Fitting a nanobody to the helical surface of FliS

The site on FliS, a flagellar secretion chaperone from Bacillota, posed a mixed chemical problem. Its helices present greasy side chains right beside a run of acidic ones, so a binder has to cover hydrophobic surface while coping with carboxylates that are costly to take out of water. All the interfaces here were generated by a model, and the effects on binding were predicted from them, not measured.

The target sequence was: MSMNANAYKQTYNNAQVMTAPPGELTLMLYNGAIKFLKLAINAMKAKQIEETNKNIQRAQDVISELMCTLNMDVEISKNLMALYDFMNRHLLQANIKKDPALVTEVLDLVEDLRNTWVEVIKVNRSQSAQVANGLA

The starting nanobody was: EVQLVESGGGLVKPGGSLRLSCAASGFTFSEYAMFWFRQAPGKEREFVSAISTKDRAYYADSVKGRFTISRDNAKNSLYLQMNSLRAEDTAVYYCVTMLVDRGEPVMYWGQGTLVTVSS

In silico complex, binder last:
Amino acid sequence: MSMNANAYKQTYNNAQVMTAPPGELTLMLYNGAIKFLKLAINAMKAKQIEETNKNIQRAQDVISELMCTLNMDVEISKNLMALYDFMNRHLLQANIKKDPALVTEVLDLVEDLRNTWVEVIKVNRSQSAQVANGLA
Amino acid sequence: EVQLVESGGGLVKPGGSLRLSCAASGFTFSEYAMFWFRQAPGKEREFVSAISTKDRAYYADSVKGRFTISRDNAKNSLYLQMNSLRAEDTAVYYCVTMLVDRGEPVMYWGQGTLVTVSS
């Protein structure tokens, strides 16, 4: 799949993703960013400039979509906004320098944040199943 | 209970150095990325530095080359070595992590430690 963030967003708005809980949307966006970052690293190592530019921009578009999902009335969103903005600026530098180590720095941090959302989904699914079975 | 306790702030002249520490407890420290944020008077909080669970470090452009983040998983401690300090580095510095709490992602913040850079 070579969806950019706009195509991924369109698919989400018009298809099965419209029925996903909010945490699952965020997880899907993190997974998309990770995919494009890994593709960019591979393209950089293979010295494929066009493919590098494409995948860095796709990762940045997904991170920008994460920014758009934030509710600025909550404290965590303000802090995540600052972090996501940093990631996009860091990726710009990585792309200018064609430096896979700089991309890997963003990848590792995104993976750590993504792991938190996996845990959120697991807890929420357990709570939903508990409520459906009549347990409090 | 999650606790993040910063120390090491103070008054320093431009060009000087400080080392900030953050003692963490109440969670498995080694499994989470750790962050430094700062807030200057009258400004929004801003990202300073991050360190991943794989010990890879990030820096805001404004501090790169002057600040060094590190962690010691055995001591549950996060550090920020701040060199070549400038007046614009004056801020309250916060130790931060993101955890799951009752099914929600929550950013936990320390109380902060004040760094003042003044001649």

Residues are numbered sequentially along each chain, not by an antibody scheme. Each round was made from the running best and compared with it.

Round 1 tried R56S in CDR2, where the binder's Arg56 lay against the target's Asp108 and formed a salt bridge with it. The modelled interaction got stronger, and this became the running best. Ser56 hydrogen-bonded to Asp108 and also touched the target's Glu105, while the binder's Ser52 and Lys54 settled against Asp108. The shorter side chain probably let the loop sit closer while still giving the carboxylate a partner.

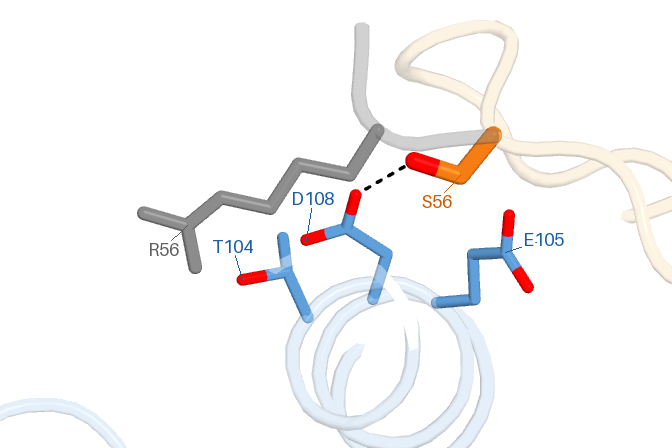
R56S beside target Thr104, Glu105 and Asp108, with the old side chain gray, the new one orange and the target's residues blue. Each close-up shows one of several predicted models, with close polar atoms joined by dashes; the text goes by what most predictions agree on, which may be fewer bonds.

Round 2 paired K54G with E104G. The binder's Lys54 rested on target Asp108 and made a salt bridge to Glu111, whereas its Glu104, in CDR3, only grazed target Val120. The predicted interaction was far weaker, and no reliable binding pose emerged. Losing a positive charge beside the acidic patch is a plausible cause, though the glycines could also have loosened both loops.

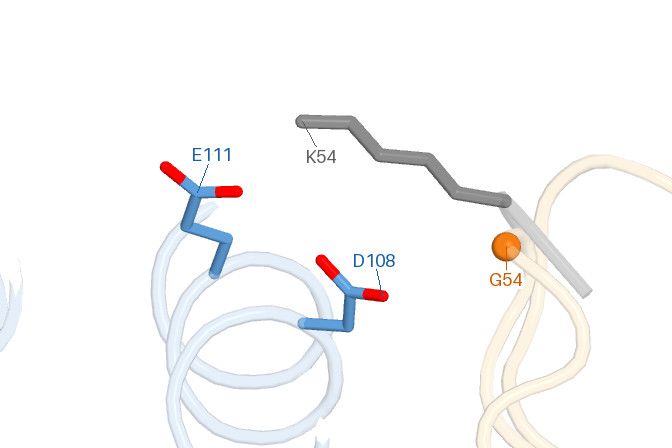
K54G with target Asp108 and Glu111.

In round 3, S52R and Y58G were made together in CDR2. Ser52 had touched target Asp108, and Tyr58 had lain across target Phe86, Glu105 and Leu109, hydrogen-bonding to the Glu105 backbone. This pair weakened the modelled interaction greatly, leaving the nanobody without a dependable placement. Arginine might seem suited to an acidic surface, but it may have been too large for this spot. The round alone could not separate the two substitutions.

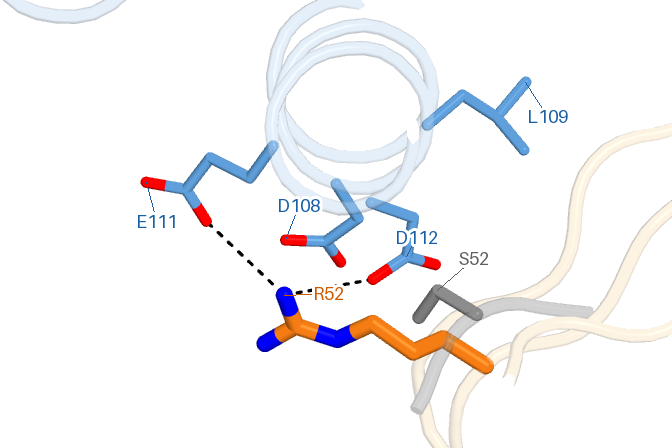
S52R with target Asp108, Leu109, Glu111 and Asp112.

Round 4 tested M107F in CDR3, where the methionine contacted the target's Ile76 and Asn79. The computed interaction was essentially unchanged, so the substitution was not kept. Phe107 additionally reached target Leu80 and Leu83, but the binder's Met98 lost its contact with Ile76, and the gain and loss may have cancelled.

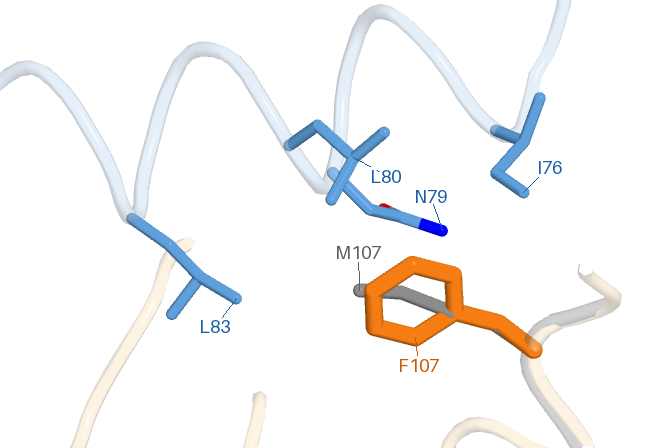
M107F with target Ile76, Asn79, Leu80 and Leu83.

Round 5 combined D101N and Y108M, at CDR3 positions that had no consistent contact with FliS. Predicted strength stayed about level, and the running best stood. Neither new residue engaged the target steadily, which probably explains the indifference. Elsewhere the binder's Tyr58 traded target Glu105 and Leu109 for His90 and the Phe86 backbone, with no evident consequence.

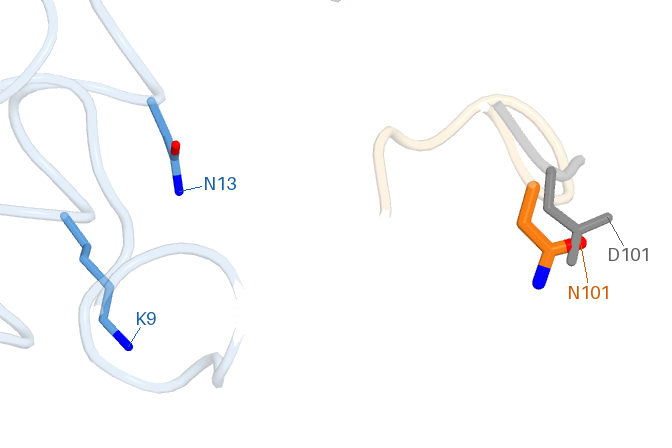
D101N with target Lys9 and Asn13.

Round 6 made T53N in CDR2. Thr53 sat against the target's Asp112 and hydrogen-bonded to it through both backbone and side chain. The modelled interaction became much weaker, with no trustworthy pose to inspect. Asparagine can also donate hydrogen bonds, but its amide is larger and reaches farther than a hydroxyl, so it likely did not fit this close arrangement.

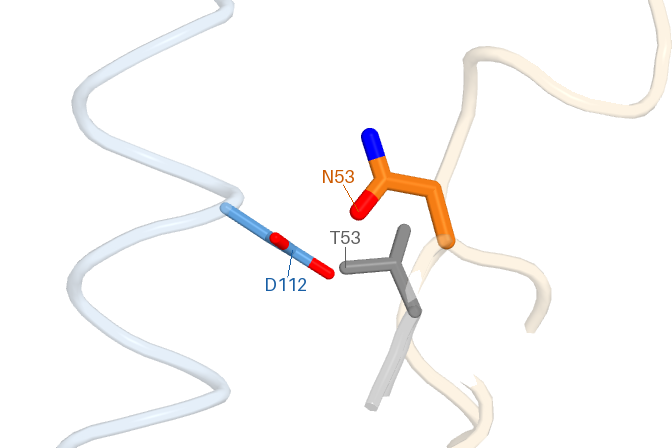
T53N with target Asp112.

Round 7 turned to F35N in CDR1, where the ring lay on the target's Leu83 and Leu109. Predicted binding fell sharply, and the complex could not be modelled with confidence. A small polar amide would presumably leave those leucines poorly covered and find no hydrogen-bond partner in their side chains.

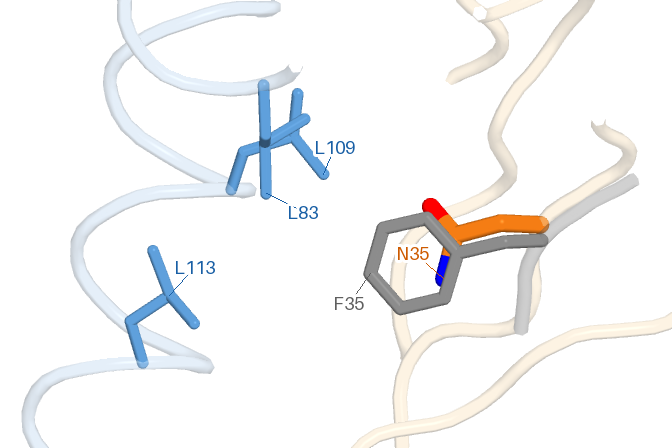
F35N with target Leu83, Leu109 and Leu113.

Round 8 brought M98D and P105I into CDR3. Met98 had touched target Ile76, Leu113 and Thr116, and Pro105 had nestled against target Ile76, Trp117 and Val120. The result was a far weaker modelled interaction and no settled pose. Burying a carboxylate on this mostly nonpolar surface is a likely cost, but removing the proline could also have reshaped the loop.

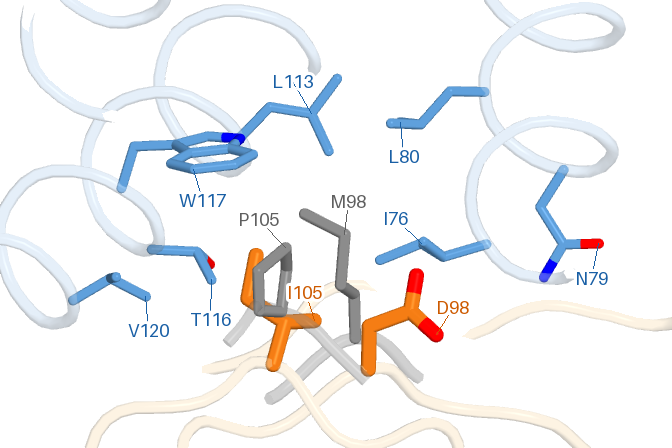
P105I and M98D with target Ile76, Leu113, Thr116, Trp117, Val120 and their neighbours.

Round 9 tested S52Y alone, replacing the small CDR2 serine next to target Asp108. The computed interaction weakened drastically, and no convincing pose remained. Tyrosine and the arginine of round 3 differ in chemistry but share bulk, which suggests that binder position 52 had little room to spare.

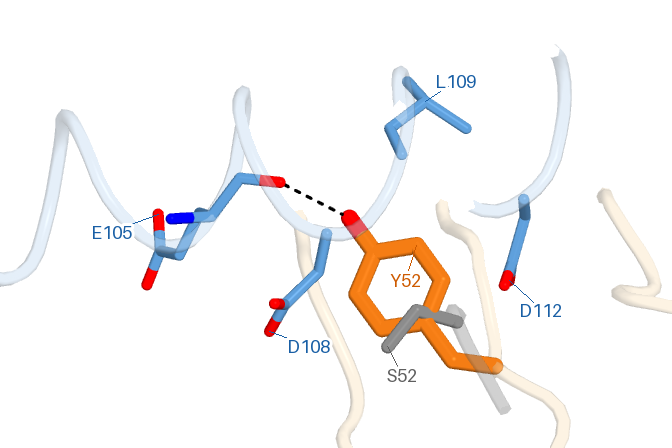
S52Y with target Glu105, Asp108, Leu109 and Asp112.

Round 10 joined A33H to Y58K. Ala33, in CDR1, touched target Asp112, while Tyr58 covered target Phe86, Glu105 and Leu109. In the model, the interaction got much weaker and the binding geometry became uncertain. Histidine may have crowded Asp112 where a methyl group had fitted, although a contribution from the lysine could not be excluded.

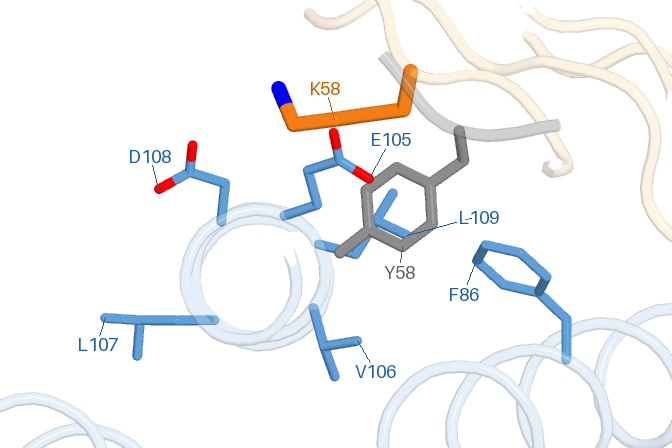
Y58K with target Phe86 and the stretch from Glu105 to Leu109.

Round 11 combined M98L with M107F. The binder's Met98 contacted target Ile76, Leu113 and Thr116, and its Met107 contacted target Ile76 and Asn79. Together the substitutions strengthened the modelled interaction, and both entered the running best. Leu98 touched only Thr116, while Phe107 spread over target Ile76, Asn79, Leu80 and Leu83. Since M107F alone had been neutral, adding the leucine made the difference, perhaps because its shorter, less flexible side chain fitted better beside the ring. Whether it would have helped alone was not tested.

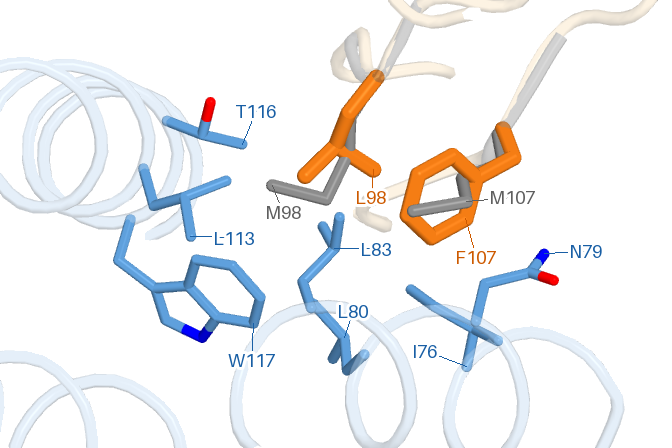
M107F and M98L with target Ile76, Asn79, Leu80, Leu83, Leu113, Thr116 and Trp117.

Round 12 tried S56M and V100L. Ser56 touched target Glu105 and hydrogen-bonded to Asp108, and Val100, in CDR3, sat against target Thr116, Glu119 and Val120. A large drop in predicted binding followed, with no reliable pose. Both replacements were bigger, and methionine also removed a hydroxyl, so crowding at either site or the lost hydrogen bond could have been responsible.

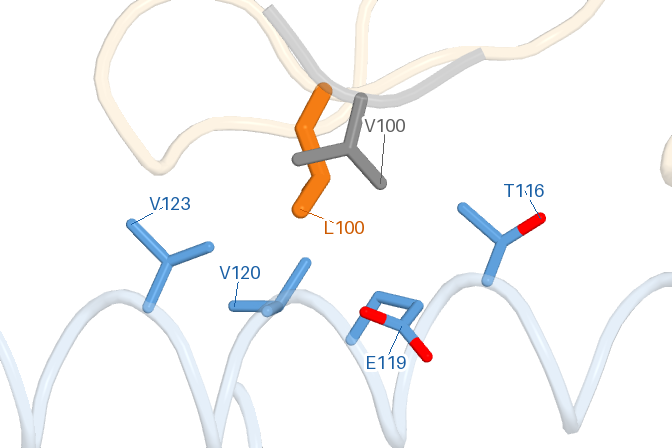
V100L with target Thr116, Glu119, Val120 and Val123.

Round 13 paired T53S with Y58G. Thr53 was hydrogen-bonded to target Asp112, and Tyr58 by now lay against target His90, Glu105, Val106 and Leu109, with hydrogen bonds to the helix backbone. The modelled interaction got far stronger, and both substitutions were carried forward. The pose shifted: Ser53 kept the backbone and side-chain bonds to Asp112, and Gly58 merely brushed target Phe86. The binder's Phe37 gained contact with target Leu83 and its Ala50 with target Leu109, while its Lys54 lost a salt bridge to Asp108.

Removing bulk may have let the nanobody seat itself better on the leucines, though neither substitution can be credited alone. The tyrosine was evidently dispensable here despite its contacts, which points to S52R as the likelier problem in round 3.

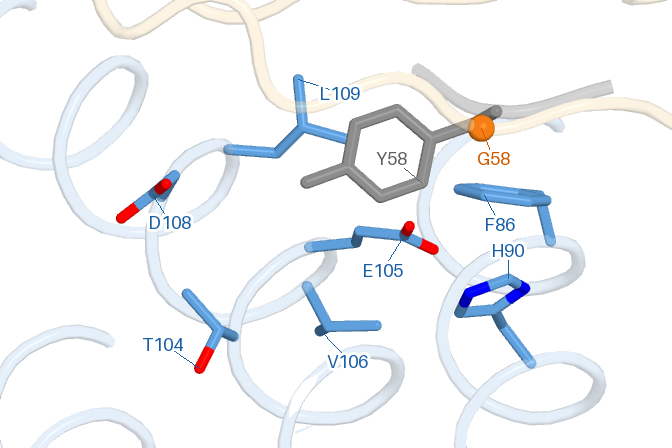
Y58G with target Phe86, His90, Glu105, Val106, Leu109 and their neighbours.

Round 14 made E104Y in CDR3, where the glutamate only skimmed target Val120. The predicted interaction hardly moved, and the substitution was left out. Tyrosine made the same marginal contact, suggesting that this side chain lay at the edge of the interface.

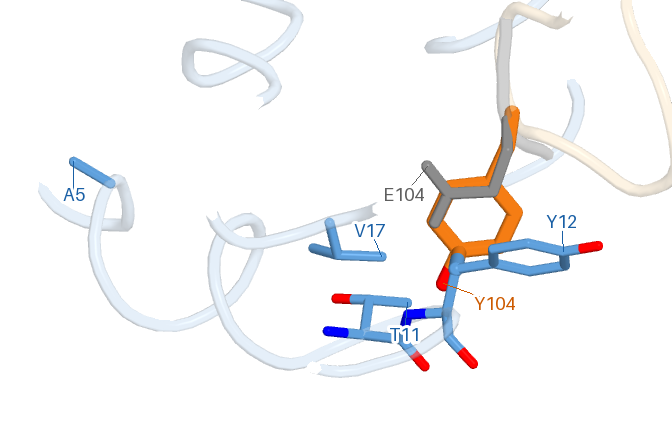
E104Y with target Ala5, Thr11, Tyr12 and Val17.

Round 15 tested Y59F in CDR2, at a tyrosine in glancing contact with target Phe86. The modelled interaction was about as strong as before, and the running best stayed. Phenylalanine touched Phe86 just as lightly, so the hydroxyl apparently contributed little.

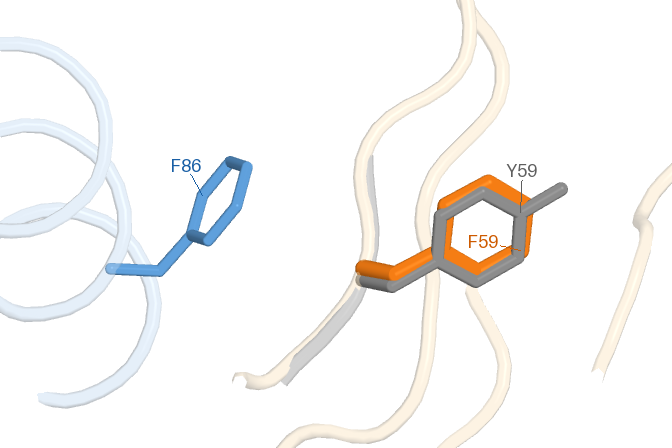
Y59F with target Phe86.

The best design overall came from round 13. It carried T53S, R56S, Y58G, M98L and M107F, and its confidently modelled interface was predicted to be far stronger than that of the start. Its sequence was: EVQLVESGGGLVKPGGSLRLSCAASGFTFSEYAMFWFRQAPGKEREFVSAISSKDSAGYADSVKGRFTISRDNAKNSLYLQMNSLRAEDTAVYYCVTLLVDRGEPVFYWGQGTLVTVSS

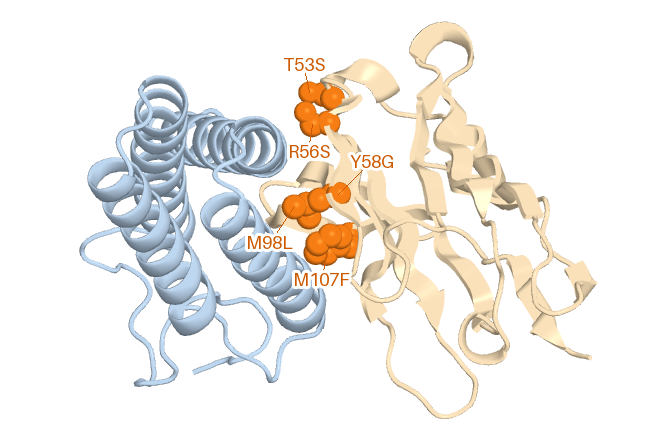
The whole final complex, with FliS pale blue, the nanobody pale orange and the side chains that differ from the start as orange spheres.

Along the acidic stretch of FliS, the predictions favored a compact, polar CDR2: serines at binder positions 52 and 56 against target Asp108, a small hydroxyl side chain at 53 for target Asp112, and a retained Lys54 paired with target Glu111. The best design also had very little bulk at binder positions 33 and 58.

On the hydrophobic surface, they favored aromatic cover of target Leu83 by the binder's Phe35, Phe37, Phe47 and Phe107, with its nonpolar Leu98, Val100 and Pro105 fitted around target Thr116, Trp117 and Val120. Binder positions 59, 101, 104 and 108 offered no predicted gain. The clearest things to avoid were bulk at binder position 52 and asparagine in place of the hydroxyl at 53 or the ring at 35. On the weaker evidence of paired substitutions, the predictions also argued against a charge at 98, losing Lys54 or Pro105, and enlarging 33, 56 or 100.